The target is 2-amino-4-hydroxy-6-hydroxymethyldihydropteridine diphosphokinase from the Terrabacteria group.

Target sequence: MTETIEAYLSLGSNLGDRRRNLKEALRMIGETDCVSVEKISPLYETGAVGGVEQGDFYNVVARIETSLSPRELLHLAHRVEKRLDRVHGERWGPRTIDVDILLYGEASIDEKDLVVPHPEMENRAFVLAPLGDIAPLLMLPSGRTVSERLAGIEGQTVKIIGSLD

Starting minibinder sequence: IDVNSPEGRRLMRESVALLKKEVELIKKGDPEWIKVNKEAIKAMHPLKGNDVMRQLYSAAKMVLAMYEQGHSAEELVRVVNFVIDVIKKML

Predicted structure:
Amino acid sequence: MTETIEAYLSLGSNLGDRRRNLKEALRMIGETDCVSVEKISPLYETGAVGGVEQGDFYNVVARIETSLSPRELLHLAHRVEKRLDRVHGERWGPRTIDVDILLYGEASIDEKDLVVPHPEMENRAFVLAPLGDIAPLLMLPSGRTVSERLAGIEGQTVKIIGSLD
Amino acid sequence: IDVNSPEGRRLMRESVALLKKEVELIKKGDPEWIKVNKEAIKAMHPLKGNDVMRQLYSAAKMVLAMYEQGHSAEELVRVVNFVIDVIKKML
Repeated sequence: MTETIEAYLSLGSNLGDRRRNLKEALRMIGETDCVSVEKISPLYETGAVGGVEQGDFYNVVARIETSLSPRELLHLAHRVEKRLDRVHGERWGPRTIDVDILLYGEASIDEKDLVVPHPEMENRAFVLAPLGDIAPLLMLPSGRTVSERLAGIEGQTVKIIGSLD
Repeated sequence: IDVNSPEGRRLMRESVALLKKEVELIKKGDPEWIKVNKEAIKAMHPLKGNDVMRQLYSAAKMVLAMYEQGHSAEELVRVVNFVIDVIKKML
């Protein structure tokens, strides 16, 4: 049995049917050999301040188990992004979905187009809030839990708006 | 292994004992703590089916990564003590 690594992905969508885009991205990821989607966070809306919803993202975080290398996982993320751009056609453009690698086990990777842990994950409520829902005790590279880091975030509004179910 | 089974509880107690030893060795600057950390991780591995233990297992492994990144002994001890405290609450 191939040893797998626990990894976390952040998914965001700010164009078209954002909920559907996230669901389809996760389906494509979960159907990939050597990848199992283990848990998906609640759905968050970012930038929903004062009821204004312009350019706002829908965000989730997923925990996966994978035997893919970090580079192979990045390639998967890019394939998902590219595939969803084609499904939505030219009018909606290539910004249908973002898939970012947050963590890949305890690895520290700093390569040209692959930096893990994600350099901004500990500074973004739209990452920490959904991550904390599925892994509140997870130890971050800073030596703080997700919950501790989220408690220290100021001026970033995120709002649970349901689930992808 | 079920954390509520006799074997699961034995492994949790063994993990706490090893982690407490790890804390003392880190405070002394004794590099043997690295071997003890790996022993603790091995004891915790069968318990990863439990969601809390899975997160604590990851935290215990993060201690070595933090050391390699230059974190202080105080920071390492804080993380190990966090793991100990959560396991003890489960016991």

Every structure and outcome here reflects a computational prediction of the interface rather than a laboratory measurement.

## Variant 1: I41T

Binder residue I41, in helix 2, makes no lasting contact with the target. What happens when I41T puts a polar side chain there?

The swap is predicted to be neutral. T41 also stays clear of the target, which probably explains the indifference, although binder R54 picks up a hydrogen bond to target Y8. The starting design remains the template, the best design so far and the basis for each new variant.

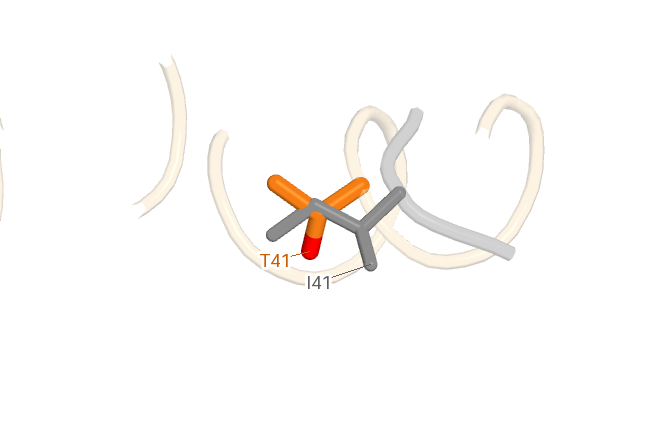
I41T has no target residue near enough to draw; close-ups show old side chains in gray, new ones in orange and target residues in blue. These views use one predicted model apiece and draw its polar contacts as dashes; the text follows the consensus of the predictions, so the two can differ.

## Variant 2: M62R

M62, in binder helix 3, rests against target E106 and M139. How does M62R fare?

It ranks better and becomes the template. R62 keeps those contacts, reaches target P141 and donates a hydrogen bond to the backbone of M139. Arginine likely suits this spot because its long stem packs much as methionine does while its tip adds a polar anchor. Its positive charge may also complement E106.

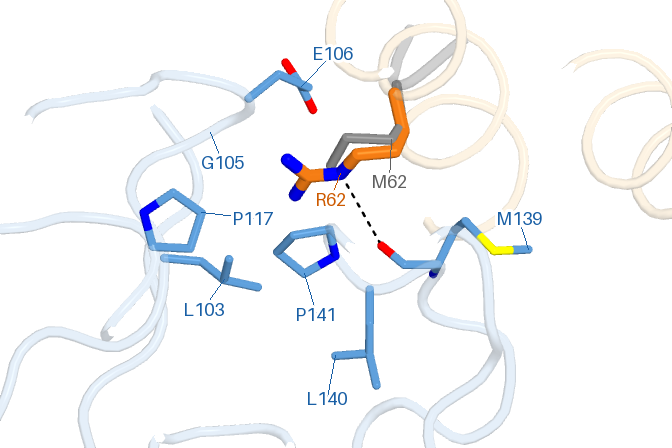
M62R beside target E106, M139, L140 and P141.

## Variant 3: Q55V/R62F/F82Y

In binder helix 3, Q55 touches target A135 and L137 and hydrogen-bonds to the backbone of L137 and L138, while R62 binds the M139 backbone. F82, in helix 4, lies against target L137, M139 and T145. What does Q55V/R62F/F82Y do?

The calculation strongly disfavors it and cannot place the binder reliably, so the new contacts are unknown. Valine and phenylalanine side chains cannot form the original hydrogen bonds, and tyrosine brings a hydroxyl to a largely nonpolar patch. Any of these could contribute.

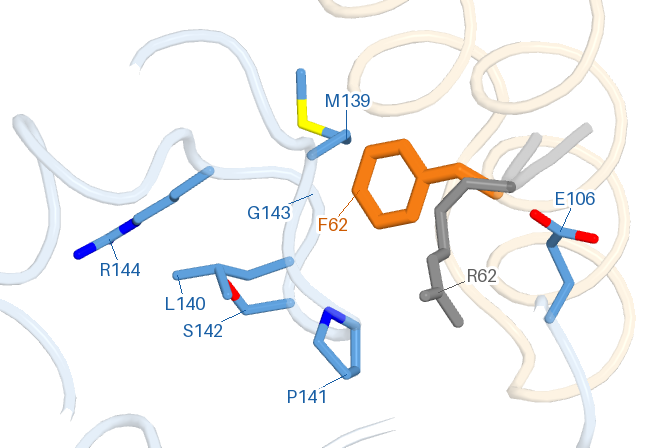
R62F overlaid on the template's pose, near target E106 and M139 through R144.

## Variant 4: I1P/A65V/H71F

The binder's first residue, I1, has no regular target partner. A65, in helix 3, grazes target E106, and the loop residue H71 leans on target S142. What is the effect of I1P/A65V/H71F?

The combination is predicted to be beneficial, and all three swaps enter the template. P1 stays off the target, V65 brushes E106 and S108, and F71 still meets S142. A closer fit at the edge of the interface is possible, but these small changes do not reveal which swap matters.

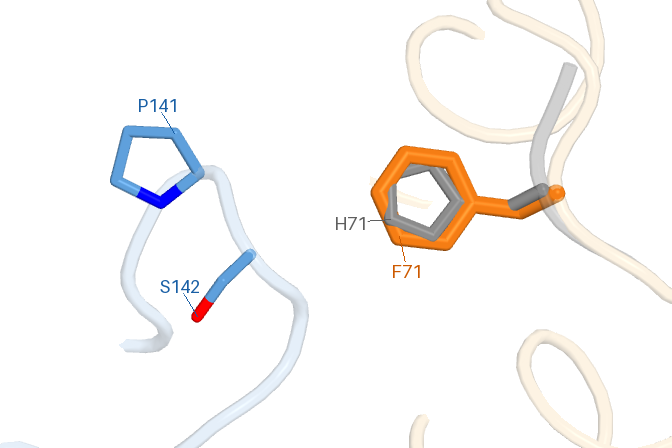
H71F next to target P141 and S142.

## Variant 5: V83I

V83 sits in binder helix 4 without a persistent target contact. Does the extra carbon of V83I matter?

The ranking is essentially unchanged, and the template keeps valine. I83 does not engage the target either, and the loss of binder V79's contact with target G143 seems to cost little.

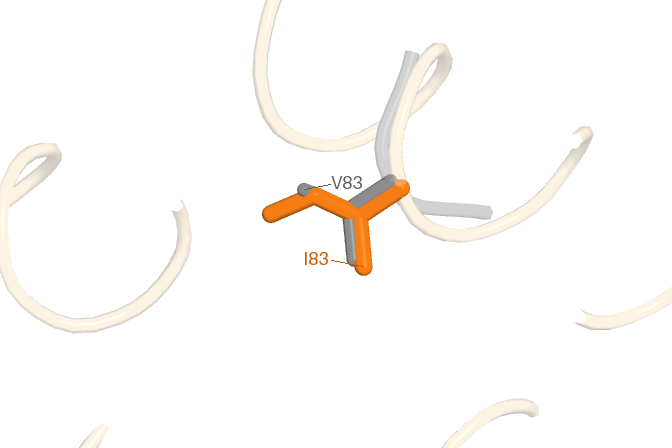
V83I, with no target residue close enough to show.

## Variant 6: A59I

A59, in binder helix 3, sits against target M139. How does the interface respond to the larger hydrophobic side chain of A59I?

The swap is predicted to diminish binding sharply. I59 touches target L137 as well as M139, but its neighbors rearrange. Binder Q55 loses its hydrogen bond to the L138 backbone, R54 no longer packs against target E6, S58 switches its hydrogen bond from target E106 to E6, and R62 gains one to the backbone of target G105. The extra bulk probably nudges the helix out of position.

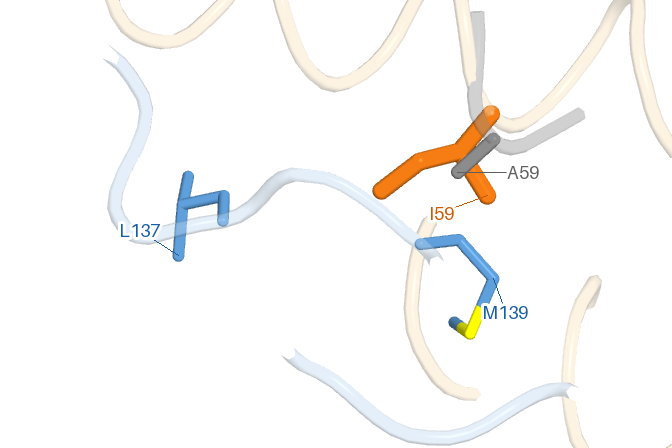
A59I facing target L137 and M139.

## Variant 7: A43V/H45E/F71H

A43 and H45, in binder helix 2, have no stable target contacts, while F71 rests on target S142. Where does A43V/H45E/F71H rank?

It comes out about level with the template, which is retained. V43 and E45 stay off the target, and H71 touches S142 as phenylalanine does. Either ring seems acceptable, hinting that H71F alone does not explain variant 4, though the accompanying swaps could mask an effect.

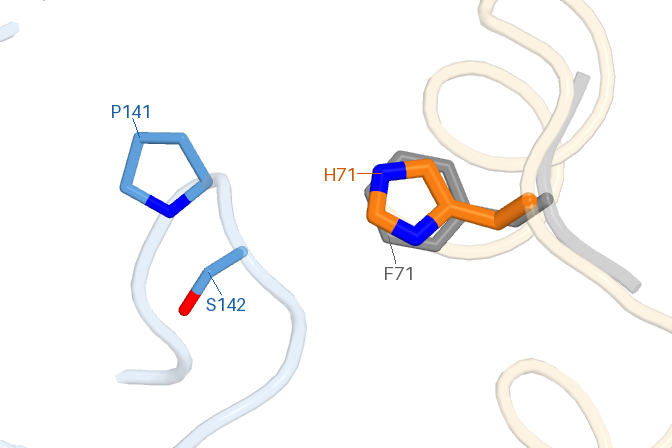
F71H alongside target P141 and S142.

## Variant 8: R62N/R78M/F82L

Binder R62 now spans target E106 and M139 through P141. In helix 4, R78 hydrogen-bonds to the backbone of target G143, close to the likewise positive R144, and F82 covers target L137, M139 and T145. What follows from R62N/R78M/F82L?

This variant ranks far worse, with no trustworthy binding arrangement to inspect. Asparagine has less reach than arginine, methionine cannot replace the hydrogen bond to G143, and leucine offers less surface than phenylalanine. These plausible costs cannot be separated, and any relief of repulsion from R144 apparently fails to offset them.

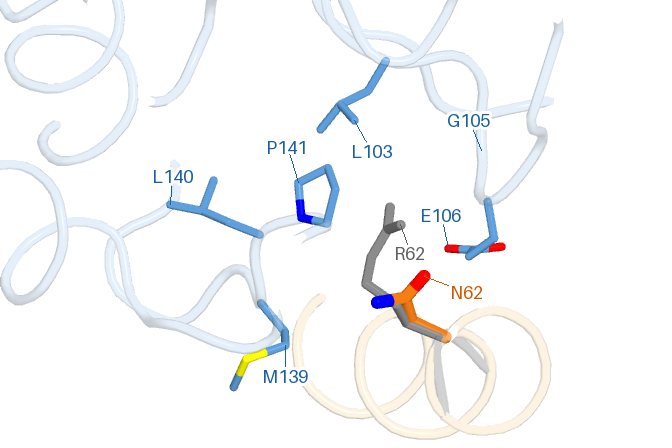
R62N overlaid on the template's pose, near target E106 and M139 through P141.

## Variant 9: R62Y

Binder R62 packs between target E106 and the M139–P141 stretch while bonding to the M139 backbone. How does R62Y, with its ring and hydroxyl, compare?

It is predicted to be deleterious. Y62 keeps E106 and P141 but loses L140 and M139, including the hydrogen bond. Binder V52 also leaves target L137, and the hydrogen bonds from binder S58 to target E106 and binder Q69 to target S108 disappear. A rigid, uncharged ring probably cannot follow arginine's path to the backbone.

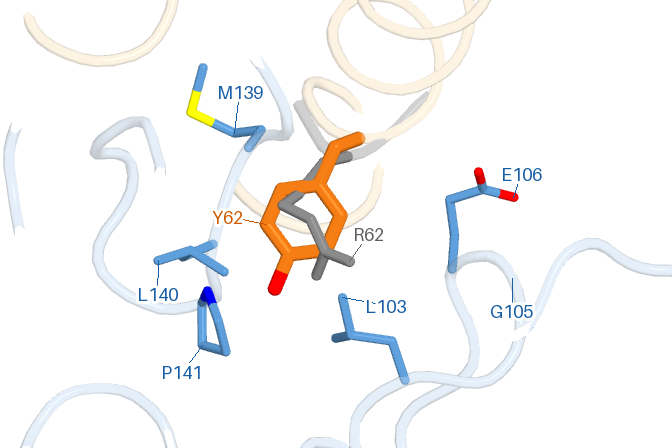
R62Y among target G105, E106, M139, L140 and P141.

## Variant 10: M66T

M66, in binder helix 3, lies against target G143. What does M66T do to predicted binding?

The calculation disfavors it. T66 has no sustained target contact, binder R62 loses target P141 while gaining a hydrogen bond to the G105 backbone, and Q69's bond to target S108 is gone. Glycine leaves its backbone exposed for close packing, and threonine is likely too short to reach it.

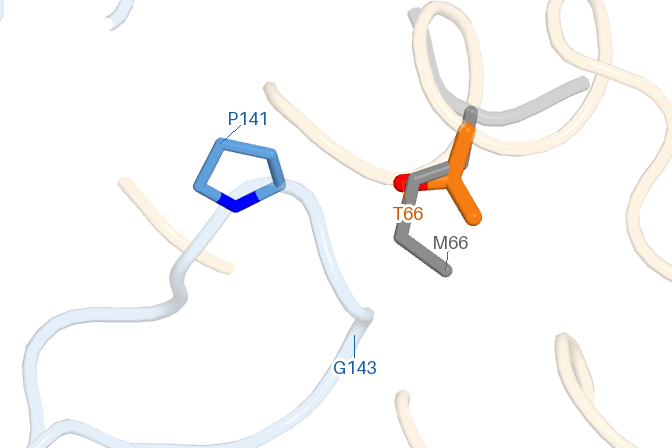
M66T near target P141 and G143.

## Variant 11: V65L

Binder V65 makes only glancing contact with target E106 and S108. What comes of lengthening it with V65L?

The variant ranks worse. L65 packs more fully against E106, but no longer brushes S108, and binder Q69 loses its hydrogen bond to that serine. This polar edge may accommodate a compact side chain more easily than a longer hydrophobic one.

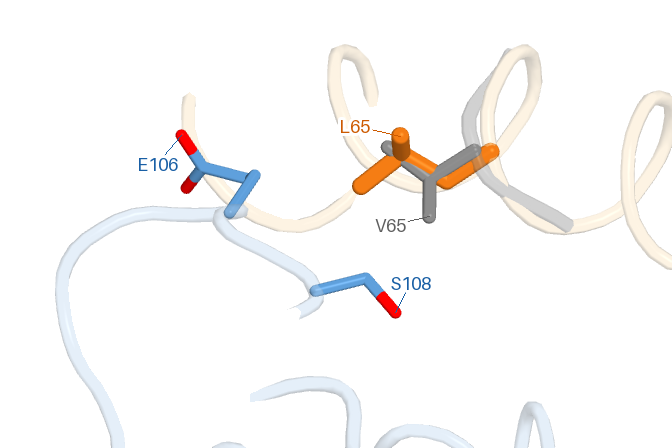
V65L beside target E106 and S108.

## Variant 12: R62M/F71S/R78E

Binder R62 and R78 hydrogen-bond to the target backbone at M139 and G143, respectively, and F71 touches target S142. With target R144 near position 78, how does R62M/F71S/R78E perform?

A large drop in binding is predicted. M62 touches M139 through P141 but loses E106 and the hydrogen bond. S71 and E78 have no steady partners, and binder Q69 releases target S108. Glutamate might be expected to attract R144, but no salt bridge forms, and it cannot donate arginine's hydrogen bond. Variant 2 suggests that R62M accounts for some of the decline; the other shares are unknown.

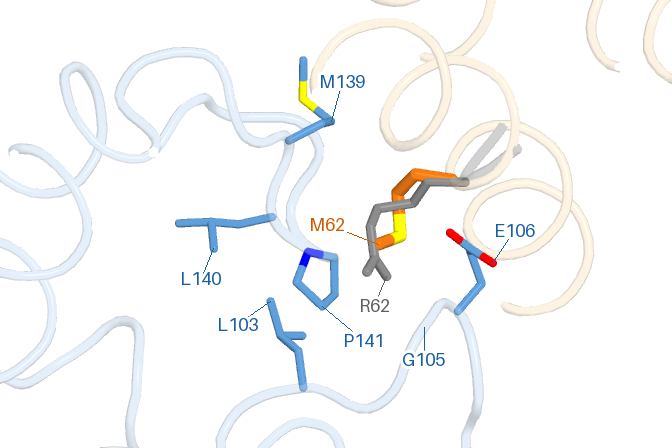
R62M near target E106, M139, L140 and P141.

## Variant 13: V52T/R54Y/R62M

In binder helix 3, V52 contacts target L137. R54 forms a salt bridge with target E6 and lies against R63 despite their like charges, while R62 anchors to the M139 backbone. What is the result of V52T/R54Y/R62M?

The set is predicted to be strongly deleterious. T52 only skims L137, Y54 touches target E6, Y8 and R63 without a salt bridge, and M62 merely rests on M139. Binder D51 gains a salt bridge to target K39, but binder S58, Q69 and V79 lose their links to E106, S108 and G143, respectively. Removing both arginines plausibly loosens the helix, though the swaps are not tested separately here.

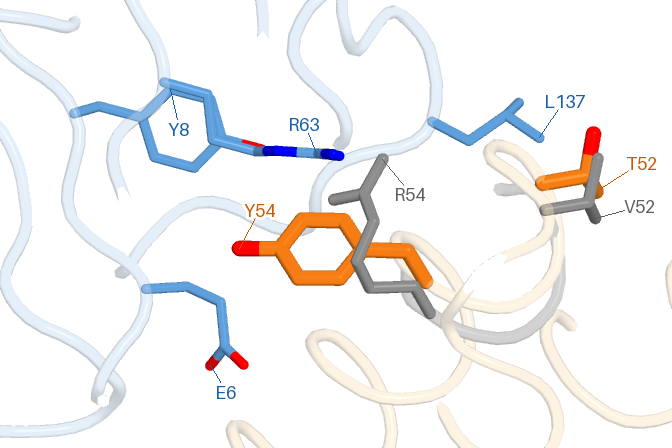
R54Y and V52T with target E6, Y8, R63 and L137.

## Variant 14: V52L

Binder V52 makes a nonpolar contact with target L137. What changes with V52L?

The swap is predicted to be neutral, so valine stays. L52 still meets L137, while binder V79 loses contact with target G143. Either aliphatic side chain appears able to serve here.

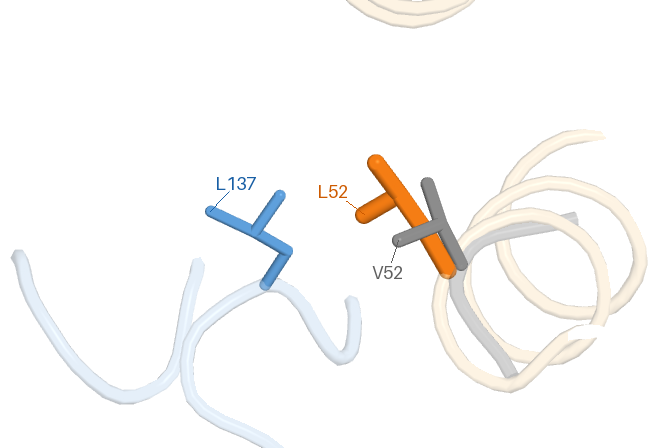
V52L against target L137.

## Variant 15: A59V

Binder A59 presents a methyl group to target M139. How does A59V, a smaller step than isoleucine, turn out?

It ranks worse, though less severely than A59I. V59 still touches M139, but binder Q55 loses its bond to the L138 backbone, R62 loses target P141, and M66 loses target G143. Both branched replacements disturb neighboring contacts, and the larger costs more, suggesting that space is tight.

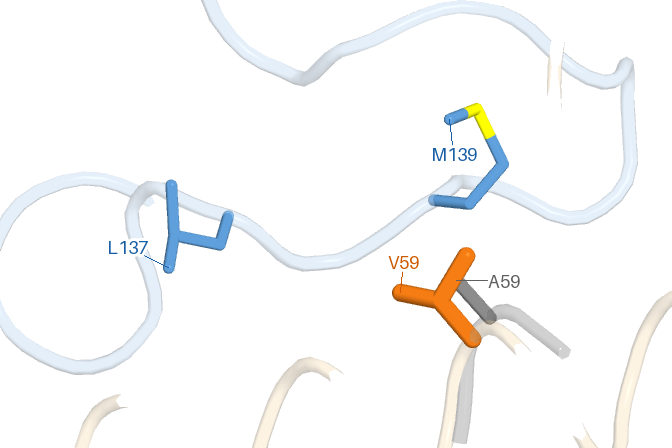
A59V near target L137 and M139.

## What the target wants

The best design overall is variant 4, which carries I1P/M62R/A65V/H71F and ranks far better than the start, with a confidently predicted interface.

Final sequence: PDVNSPEGRRLMRESVALLKKEVELIKKGDPEWIKVNKEAIKAMHPLKGNDVMRQLYSAAKRVLVMYEQGFSAEELVRVVNFVIDVIKKML

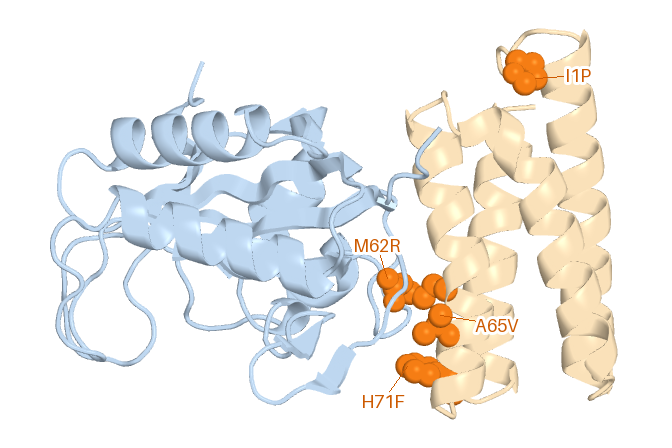
The final complex, with the target pale blue, the binder pale orange and side chains that differ from the start as orange spheres.

The predictions favor binder helices 3 and 4 lying along the target loop around L137–T145, pairing nonpolar packing with hydrogen bonds to its backbone. Single swaps give the clearest guidance on the binder: a long, flexible hydrogen-bond donor, arginine, at 62; a small alanine at 59; methionine's reach at 66; and compact valine over leucine at 65. Position 52 accepts valine or leucine, and 71 appears to accept histidine or phenylalanine.

The modelled interface also relies on binder Q55 and R78 for backbone hydrogen bonds, V79 and F82 for nonpolar packing, R54 and K61 for salt bridges to target E6 and E106, and S58 and Q69 for hydrogen bonds to target E106 and S108. Their individual importance is less certain, since they are changed only in combination or not at all.

The calculation disfavors branched bulk at 59, tyrosine at 62, shortening 66 to threonine, and combinations that remove several polar anchors. Swaps away from the interface, such as those at 41 and 83, offer no predicted gain on their own.